# Substitutions in a nanobody against S-adenosylmethionine decarboxylase

The target was S-adenosylmethionine decarboxylase from a viral metagenome.

Target sequence: MSVGKHIILDLYDVNNEILQSINTSTLYIFNDFIDHILKTANIHLLSKNIHFFDFNHENKKIDGAFTALYLLSESHLSIHTWPEKRYIAIDIFTCGNCNVEYIAQRFIDYFEPKNKKLTLLERGKYPK

Starting nanobody, numbered sequentially along the chain: EVQLVESGGGLVQAGGSLRLSCVASGITLGNYPNAWYRQPPGNERDWVATIFDDDTFYADSVKGRFTVSRDNAKNTLYLQMNSLEPEDTATYYCWDGNYNIWGQGTLVTVSS

Predicted starting complex, target first:
């Protein structure tokens, strides 16, 4: 019996108008999206921590660059963005009977990437 | 009306094979994740296999024995189950990841 499922999701060539619209003033909109998809998947959010970066590695001002960790009752959701690369890295790890694929698809719909890579792993099975 | 209807379950001897079908109506299967789950008697529902685009993923307990596939022209998800074991006895459910909906299930019983 597995403890959990883990999706590693890479989004390429995302819609930067959407990504760069996420900032401290509009965070409540993105948070409402997160709350809705977790509730629909019957996954309980415990807490969240989000850090916005003002400048990229070339010291140019940039919007939409953030790292986020959402603590779930059985694991986590993490999001890391590189708007200068139009790239988003997402980890979704939760209980083994939870619909993590639903959550992955909602991020794909939200950010409108032109390409994606998805890996799905079972976690917590005793090796053999 | 939107629904997923599983079929193909039944009684089979250990070592045997079954193919499950899940026909979607009112929605189109396609570019969204679809999955099979199973619920053994008296236990929680367990993940079995997922198809996402053309990529397939399997629980460790079924890897190498089960194959998930999708025929978009027939709007149907399949699960080919080979080398069945008594531990595969469960109600098998089809799931659609666009609408987050489930079928009603089909019972598979594997006898020793």
């Amino acid at each position: 019996m597995s403890v959990g499922k883990h999706i590693i999701l890479d989004l390429y060539d995302v819609n930067n108008e959407i990504l760069q619209s996420i900032n401290t003033s509009t965070l409540y909109i993105f948070n409402d999206f997160i709350d809705h998809i977790l509730k629909t998947a019957n996954i309980h959010l415990l807490s969240k921590n989000i850090h916005f970066f003002d400048f990229n590695h070339e010291n140019k001002k940039i919007d939409g660059a953030f790292t986020a960790l959402y603590l779930l009752s059985e694991s986590h959701l993490s999001i890391h963005t590189w708007p200068e690369k139009r790239y988003i890295a997402i980890d979704i790890f939760t209980c083994g009977n939870c619909n993590v694929e639903y959550i992955a698809q909602r991020f794909i719909d939200y950010f409108e990437p032109k390409n994606k890579k998805l890996t799905l792993l079972e976690r917590g099975k005793y090796p053999k | 009306e939107v629904q997923l209807v599983e079929s193909g379950g039944g009684l089979v001897q250990a070592g045997g094979s079954l193919r499950l079908s899940c026909v979607a109506s009112g929605i189109t299967l396609g570019n969204y994740p679809n999955a099979w789950y199973r619920q053994p008697p008296g236990n929680e529902r367990d993940w079995v296999a997922t198809i996402f685009d053309d990529d397939t993923f399997y629980a460790d307990s079924v890897k190498g024995r089960f194959t998930v596939s999708r025929d978009n022209a027939k709007n149907t998800l399949y699960l080919q189950m080979n080398s069945l074991e008594p531990e595969d006895t469960a109600t098998y459910y089809c799931w659609d990841g666009n609408y987050n909906i489930w079928g009603q299930g089909t019972l598979v019983t594997v006898s020793s």

All structures and effects on binding described here were computed, and none has been tested by experiment.

## The CDR loops

The first mutant, G30E/Y99E, was predicted to bind better than the starting design and became the running best. Neither binder position, 30 in CDR1 or 99 in CDR3, kept up contact with the target before or after the change, so the contacts did not explain the gain. Added negative charge or altered loop behavior may have contributed. Both glutamates were carried forward, their separate effects unknown.

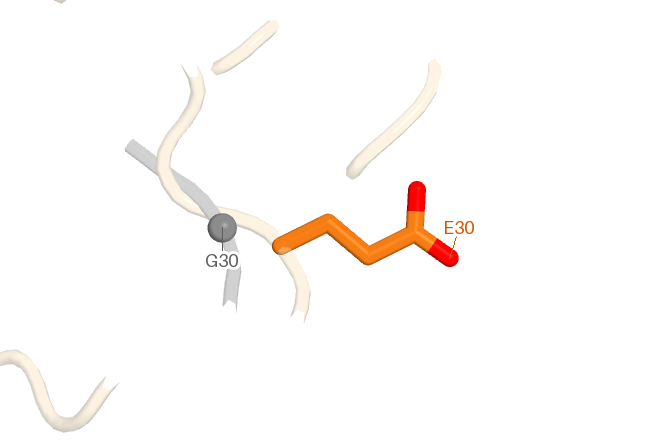
G30E, with the old side chain in gray and the new one in orange; target residues, blue in the close-ups, are too distant to appear here. Throughout, dashed lines are the polar contacts of just the one model drawn; the text follows the consensus of the predictions, so the two can differ.

Against the running best, the CDR2 substitution F57I fell far short in predicted binding. The phenylalanine had rested against L118, T119 and L120 on a target strand, whereas the isoleucine mutant could not be placed reliably on the target. A smaller side chain that branches next to the backbone probably covered this strand less well than a flat ring.

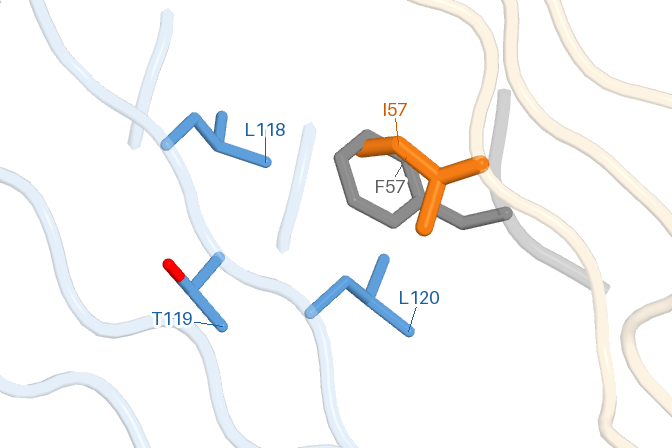
F57I beside target residues L118, T119 and L120.

The binder was next altered by P33L in CDR1, and its predicted grip tightened greatly. Proline had touched E101 and Q105 on the target helix. Leucine kept those contacts, reached target A104 and L118, and added a backbone hydrogen bond to target Q105. It probably filled a nonpolar space between helix and strand, while also restoring the backbone NH that proline lacks.

Elsewhere, binder Y37 settled against target E101, and the salt bridge from binder D53 to target K116 was lost. L33 joined the two glutamates in the running best.

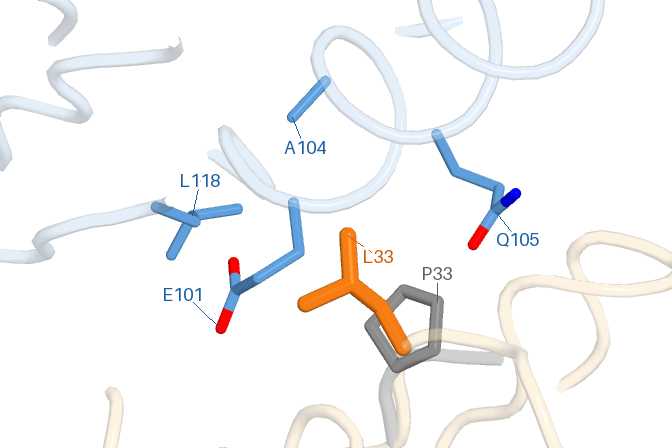
P33L with target residues E101, A104, Q105 and L118.

## Along the target helix

The takeaway for W95K in CDR3 was that predicted binding deteriorated sharply. Tryptophan had spread across target N99, E101 and Y102, at the start of the helix. Lysine reached only N99, though it formed a hydrogen bond there. The D53 salt bridge to target K116 returned and binder N98 hydrogen-bonded to target R106, but these polar gains apparently could not replace the packing of the broad ring.

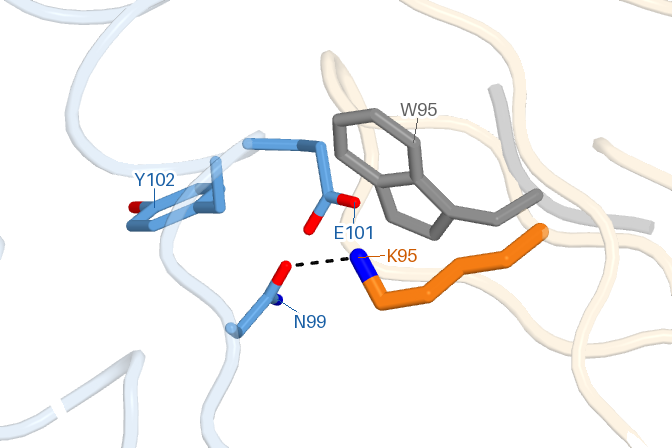
W95K with target residues N99, E101 and Y102.

Set against the running best, L33V underperformed in modeled binding. Valine preserved the contacts with target E101 and Q105, including the backbone hydrogen bond, but no longer reached A104 or L118. Since both side chains are nonpolar, the loss suggested that leucine's extra length mattered.

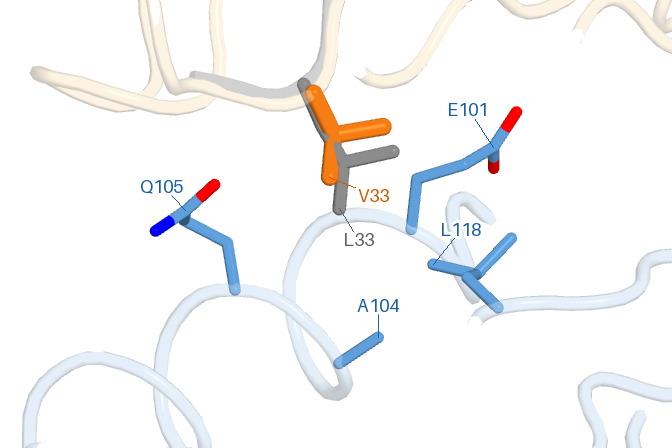
L33V with target residues E101, A104, Q105 and L118.

Altering the binder by L33K loosened its predicted grip severely. The modeling found no dependable bound arrangement, so the new contacts were unknown. Lysine has ample length, but it would bring a charge toward target A104 and L118, where leucine had made nonpolar contact. The cost of burying that charge plausibly outweighed any attraction to target E101.

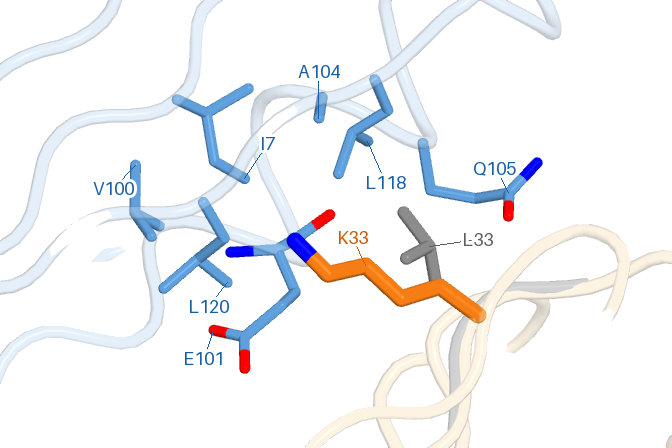
L33K laid onto the earlier design's pose, among target residues I7, V100, E101, A104, Q105, L118 and L120.

For W95T, the upshot was a large drop in predicted binding. The small threonine only grazed target N99 and gave up tryptophan's contacts with E101 and Y102. Binder Y37 also stopped packing against target E101, while the salt bridge to target K116 reappeared. With a neutral replacement faring badly as lysine had, loss of the ring looked like the shared cause.

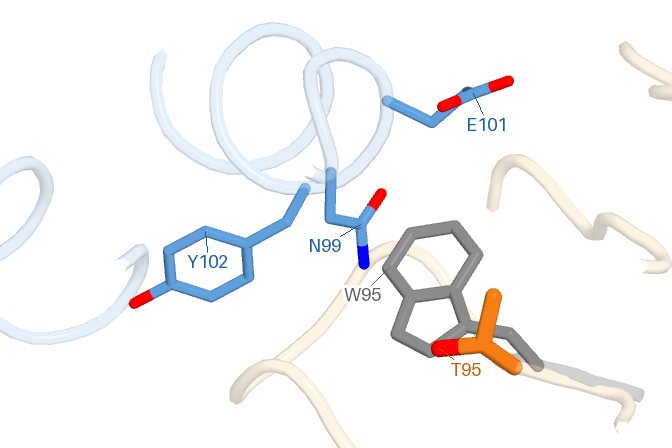
W95T with target residues N99, E101 and Y102.

The CDR1 mutant Y32N trailed the running best in predicted binding. Tyrosine had leaned on target Q105, which the shorter asparagine scarcely reached. An aromatic ring can lie along a glutamine side chain, and this cover seemed useful even though the partner was polar.

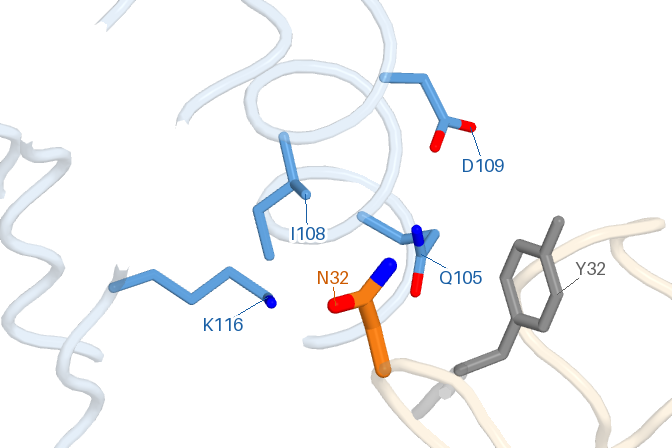
Y32N with target residues Q105, I108, D109 and K116.

## Across the helix and the neighboring strand

With F52Y/W95R, the binder's predicted grip became much looser. In CDR2, F52 had touched target I108, K116 and L118; tyrosine added a hydrogen bond to K116 but lost L118. Arginine at binder position 95 retained only target N99, and binder L33 lost contact with target A104. The result resembled the earlier replacements of W95, although the damage could not be divided between the two substitutions.

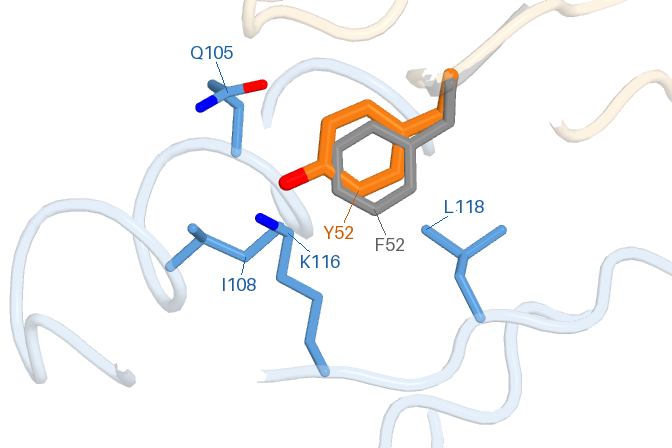
F52Y with target residues Q105, I108, K116 and L118.

The takeaway for T50I in CDR2 was weaker predicted binding. Threonine had hydrogen-bonded to target E101 and packed against both E101 and L120. Isoleucine, which has no hydroxyl, kept only the packing against E101, and binder W47 also lost its hydrogen bond to that glutamate. The carboxylate probably needed these polar partners, and a regained salt bridge to target K116 did not compensate.

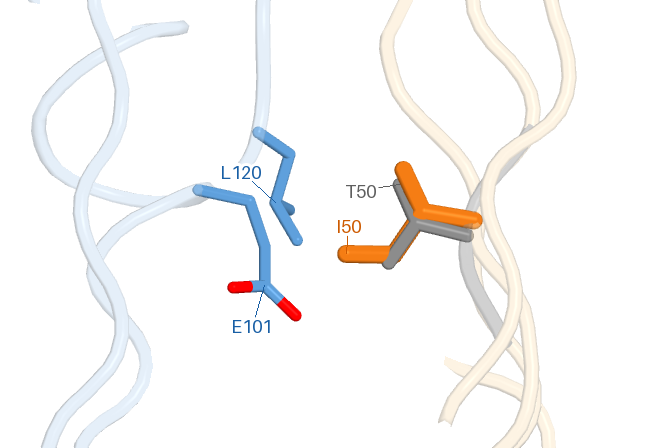
T50I with target residues E101 and L120.

Compared with the running best, F57L/W95H underperformed in computed binding. Leucine held on to target L118 and L120 but missed T119, while histidine touched target N99 without reaching E101 or Y102. Binder W47 and T50 also lost interactions with target E101. The decline was milder than with F57I, W95K or W95T alone, hinting that leucine and histidine were partial stand-ins for the original rings, though neither was tried separately.

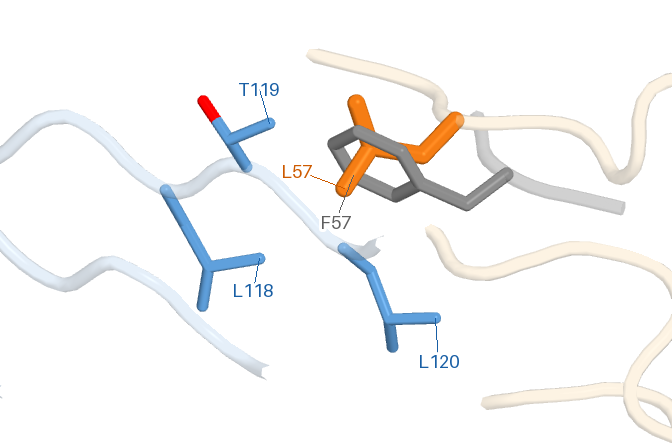
F57L with target residues L118, T119 and L120.

The binder was then altered by L33S, which greatly weakened its predicted hold. No trustworthy complex emerged. Serine is short and polar, so it presumably offered neither the reach nor the nonpolar surface with which leucine had met target A104 and L118.

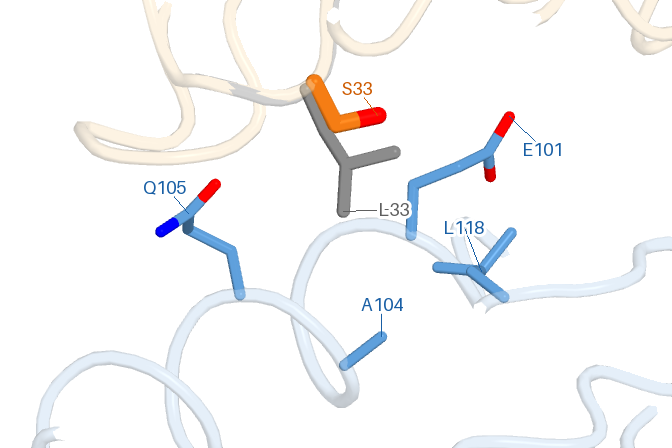
L33S laid onto the earlier design's pose, with target residues E101, A104, Q105 and L118.

## CDR3 and its neighboring loops

For N100L in CDR3, the upshot was that predicted binding deteriorated. Asparagine had lain against target Y102, and leucine did the same without finding another partner. The contacts left the decline unexplained, but added nonpolar character alone evidently did not help here.

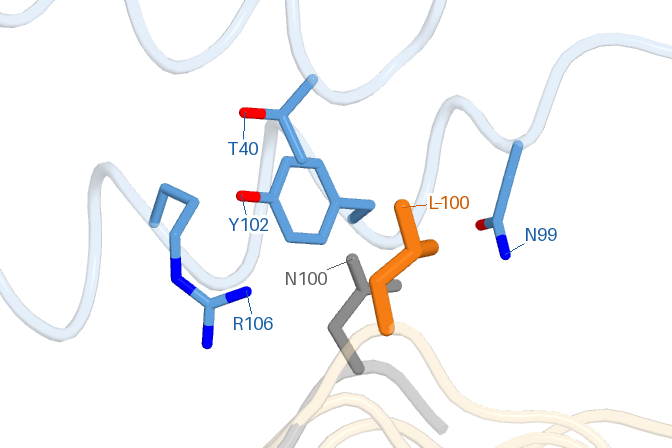
N100L with target residues T40, N99, Y102 and R106.

The pair L33P/F52I stood far below the running best in predicted binding. Restoring proline removed the contacts from binder position 33 to target A104 and L118, along with the backbone hydrogen bond to Q105. Isoleucine at binder position 52 kept target L118 but lost I108 and K116. The earlier gain from P33L made the reversal a likely contributor, while the share of F52I remained uncertain.

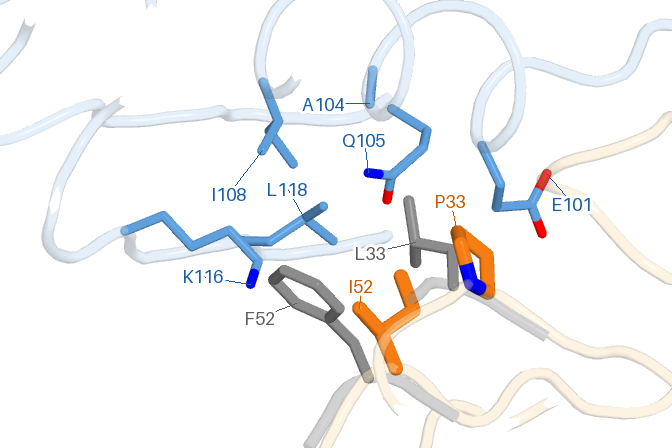
L33P/F52I with target residues E101, A104, Q105, I108, K116 and L118.

When the binder was altered by N100F, its predicted grip tightened. Phenylalanine kept asparagine's contact with target Y102 and extended along the helix to Q105 and R106, although binder G97 lost its backbone hydrogen bond to target R106. Aromatic rings pair well with tyrosine and arginine, and this wider coverage may explain why phenylalanine helped where leucine had not. F100 was carried forward in the running best.

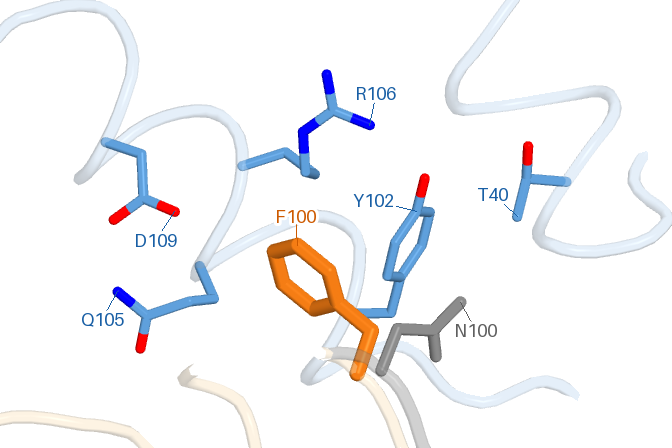
N100F with target residues T40, Y102, Q105, R106 and D109.

The takeaway for L33N/F57M was a steep fall in predicted binding, with no reliable placement on the target. Asparagine put a polar amide where leucine had met target A104 and L118, and flexible methionine replaced the ring that had covered target L118 through L120. Both positions had already proved sensitive, so either substitution could have been responsible.

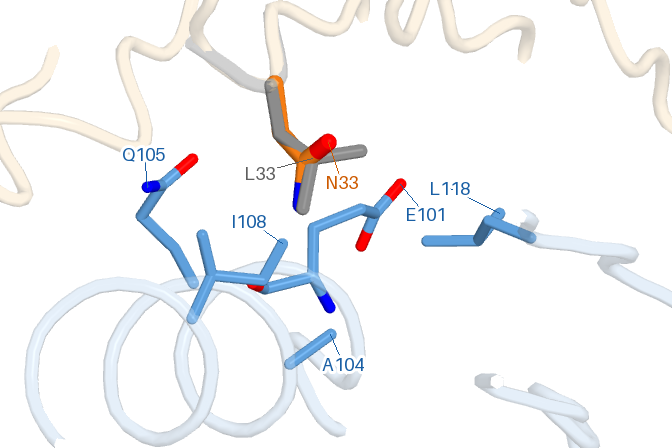
L33N laid onto the earlier design's pose, with target residues E101, A104, Q105, I108 and L118.

Against the running best, G97F in CDR3 was predicted to underperform by a wide margin. Glycine had only brushed target Q105, and the mutant yielded no convincing bound structure. A bulky ring may have crowded the helix, or the loop may have depended on glycine's backbone freedom.

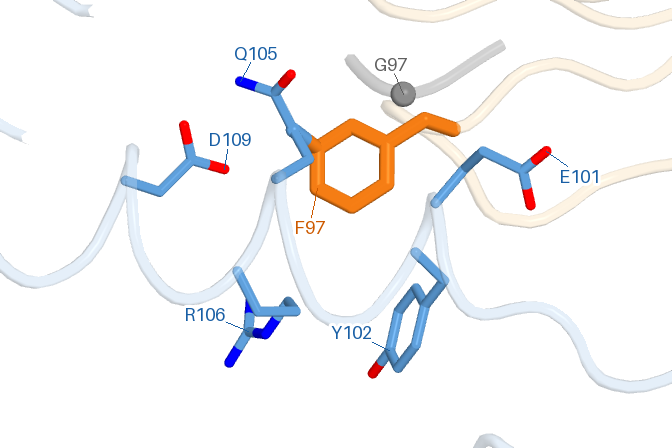
G97F with target residues E101, Y102, Q105, R106 and D109.

## The whole interface

The overall best design carried G30E/P33L/Y99E/N100F. It was predicted to bind far better than the starting nanobody, and its interface was modeled with confidence.

Final sequence: EVQLVESGGGLVQAGGSLRLSCVASGITLENYLNAWYRQPPGNERDWVATIFDDDTFYADSVKGRFTVSRDNAKNTLYLQMNSLEPEDTATYYCWDGNEFIWGQGTLVTVSS

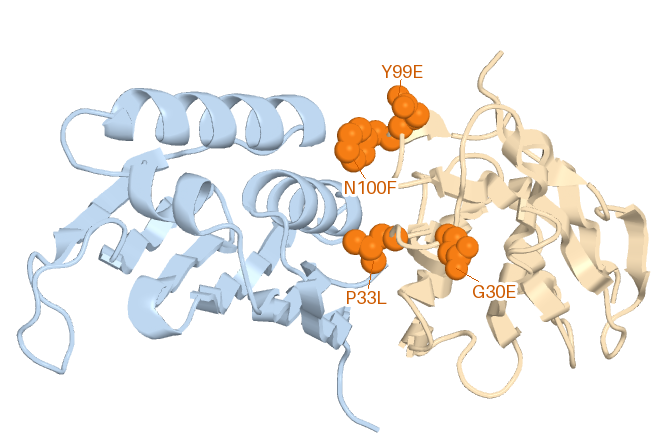
The whole final complex, with the target in pale blue, the binder in pale orange and the side chains that differ from the start as orange spheres.

The predictions favored a binder that covered both the target helix and the strand beside it. At binder position 33 they preferred leucine, nonpolar and long enough to reach target A104 and L118. Along the helix they favored aromatic side chains: W95 against target N99, E101 and Y102, F100 against target Y102, Q105 and R106, and tyrosine over asparagine at position 32. On the strand side, the best design kept F57 over target L118 through L120 and F52 against target I108, K116 and L118, although F52 was never changed alone.

Among polar contacts, the predictions favored keeping hydrogen-bond partners around target E101, supplied in the best design by binder Y37, W47 and T50. The glutamates at binder positions 30 and 99 were favored as a pair, for reasons the contacts did not reveal.

The modeled results argued against shorter, polar or charged residues at binder position 33, against giving up the rings of W95 or F57, and against isoleucine at 50, phenylalanine at 97 or leucine at 100. They also favored preserving packing over recovering the salt bridge from binder D53 to target K116, which returned in several mutants that were nonetheless predicted to bind more weakly.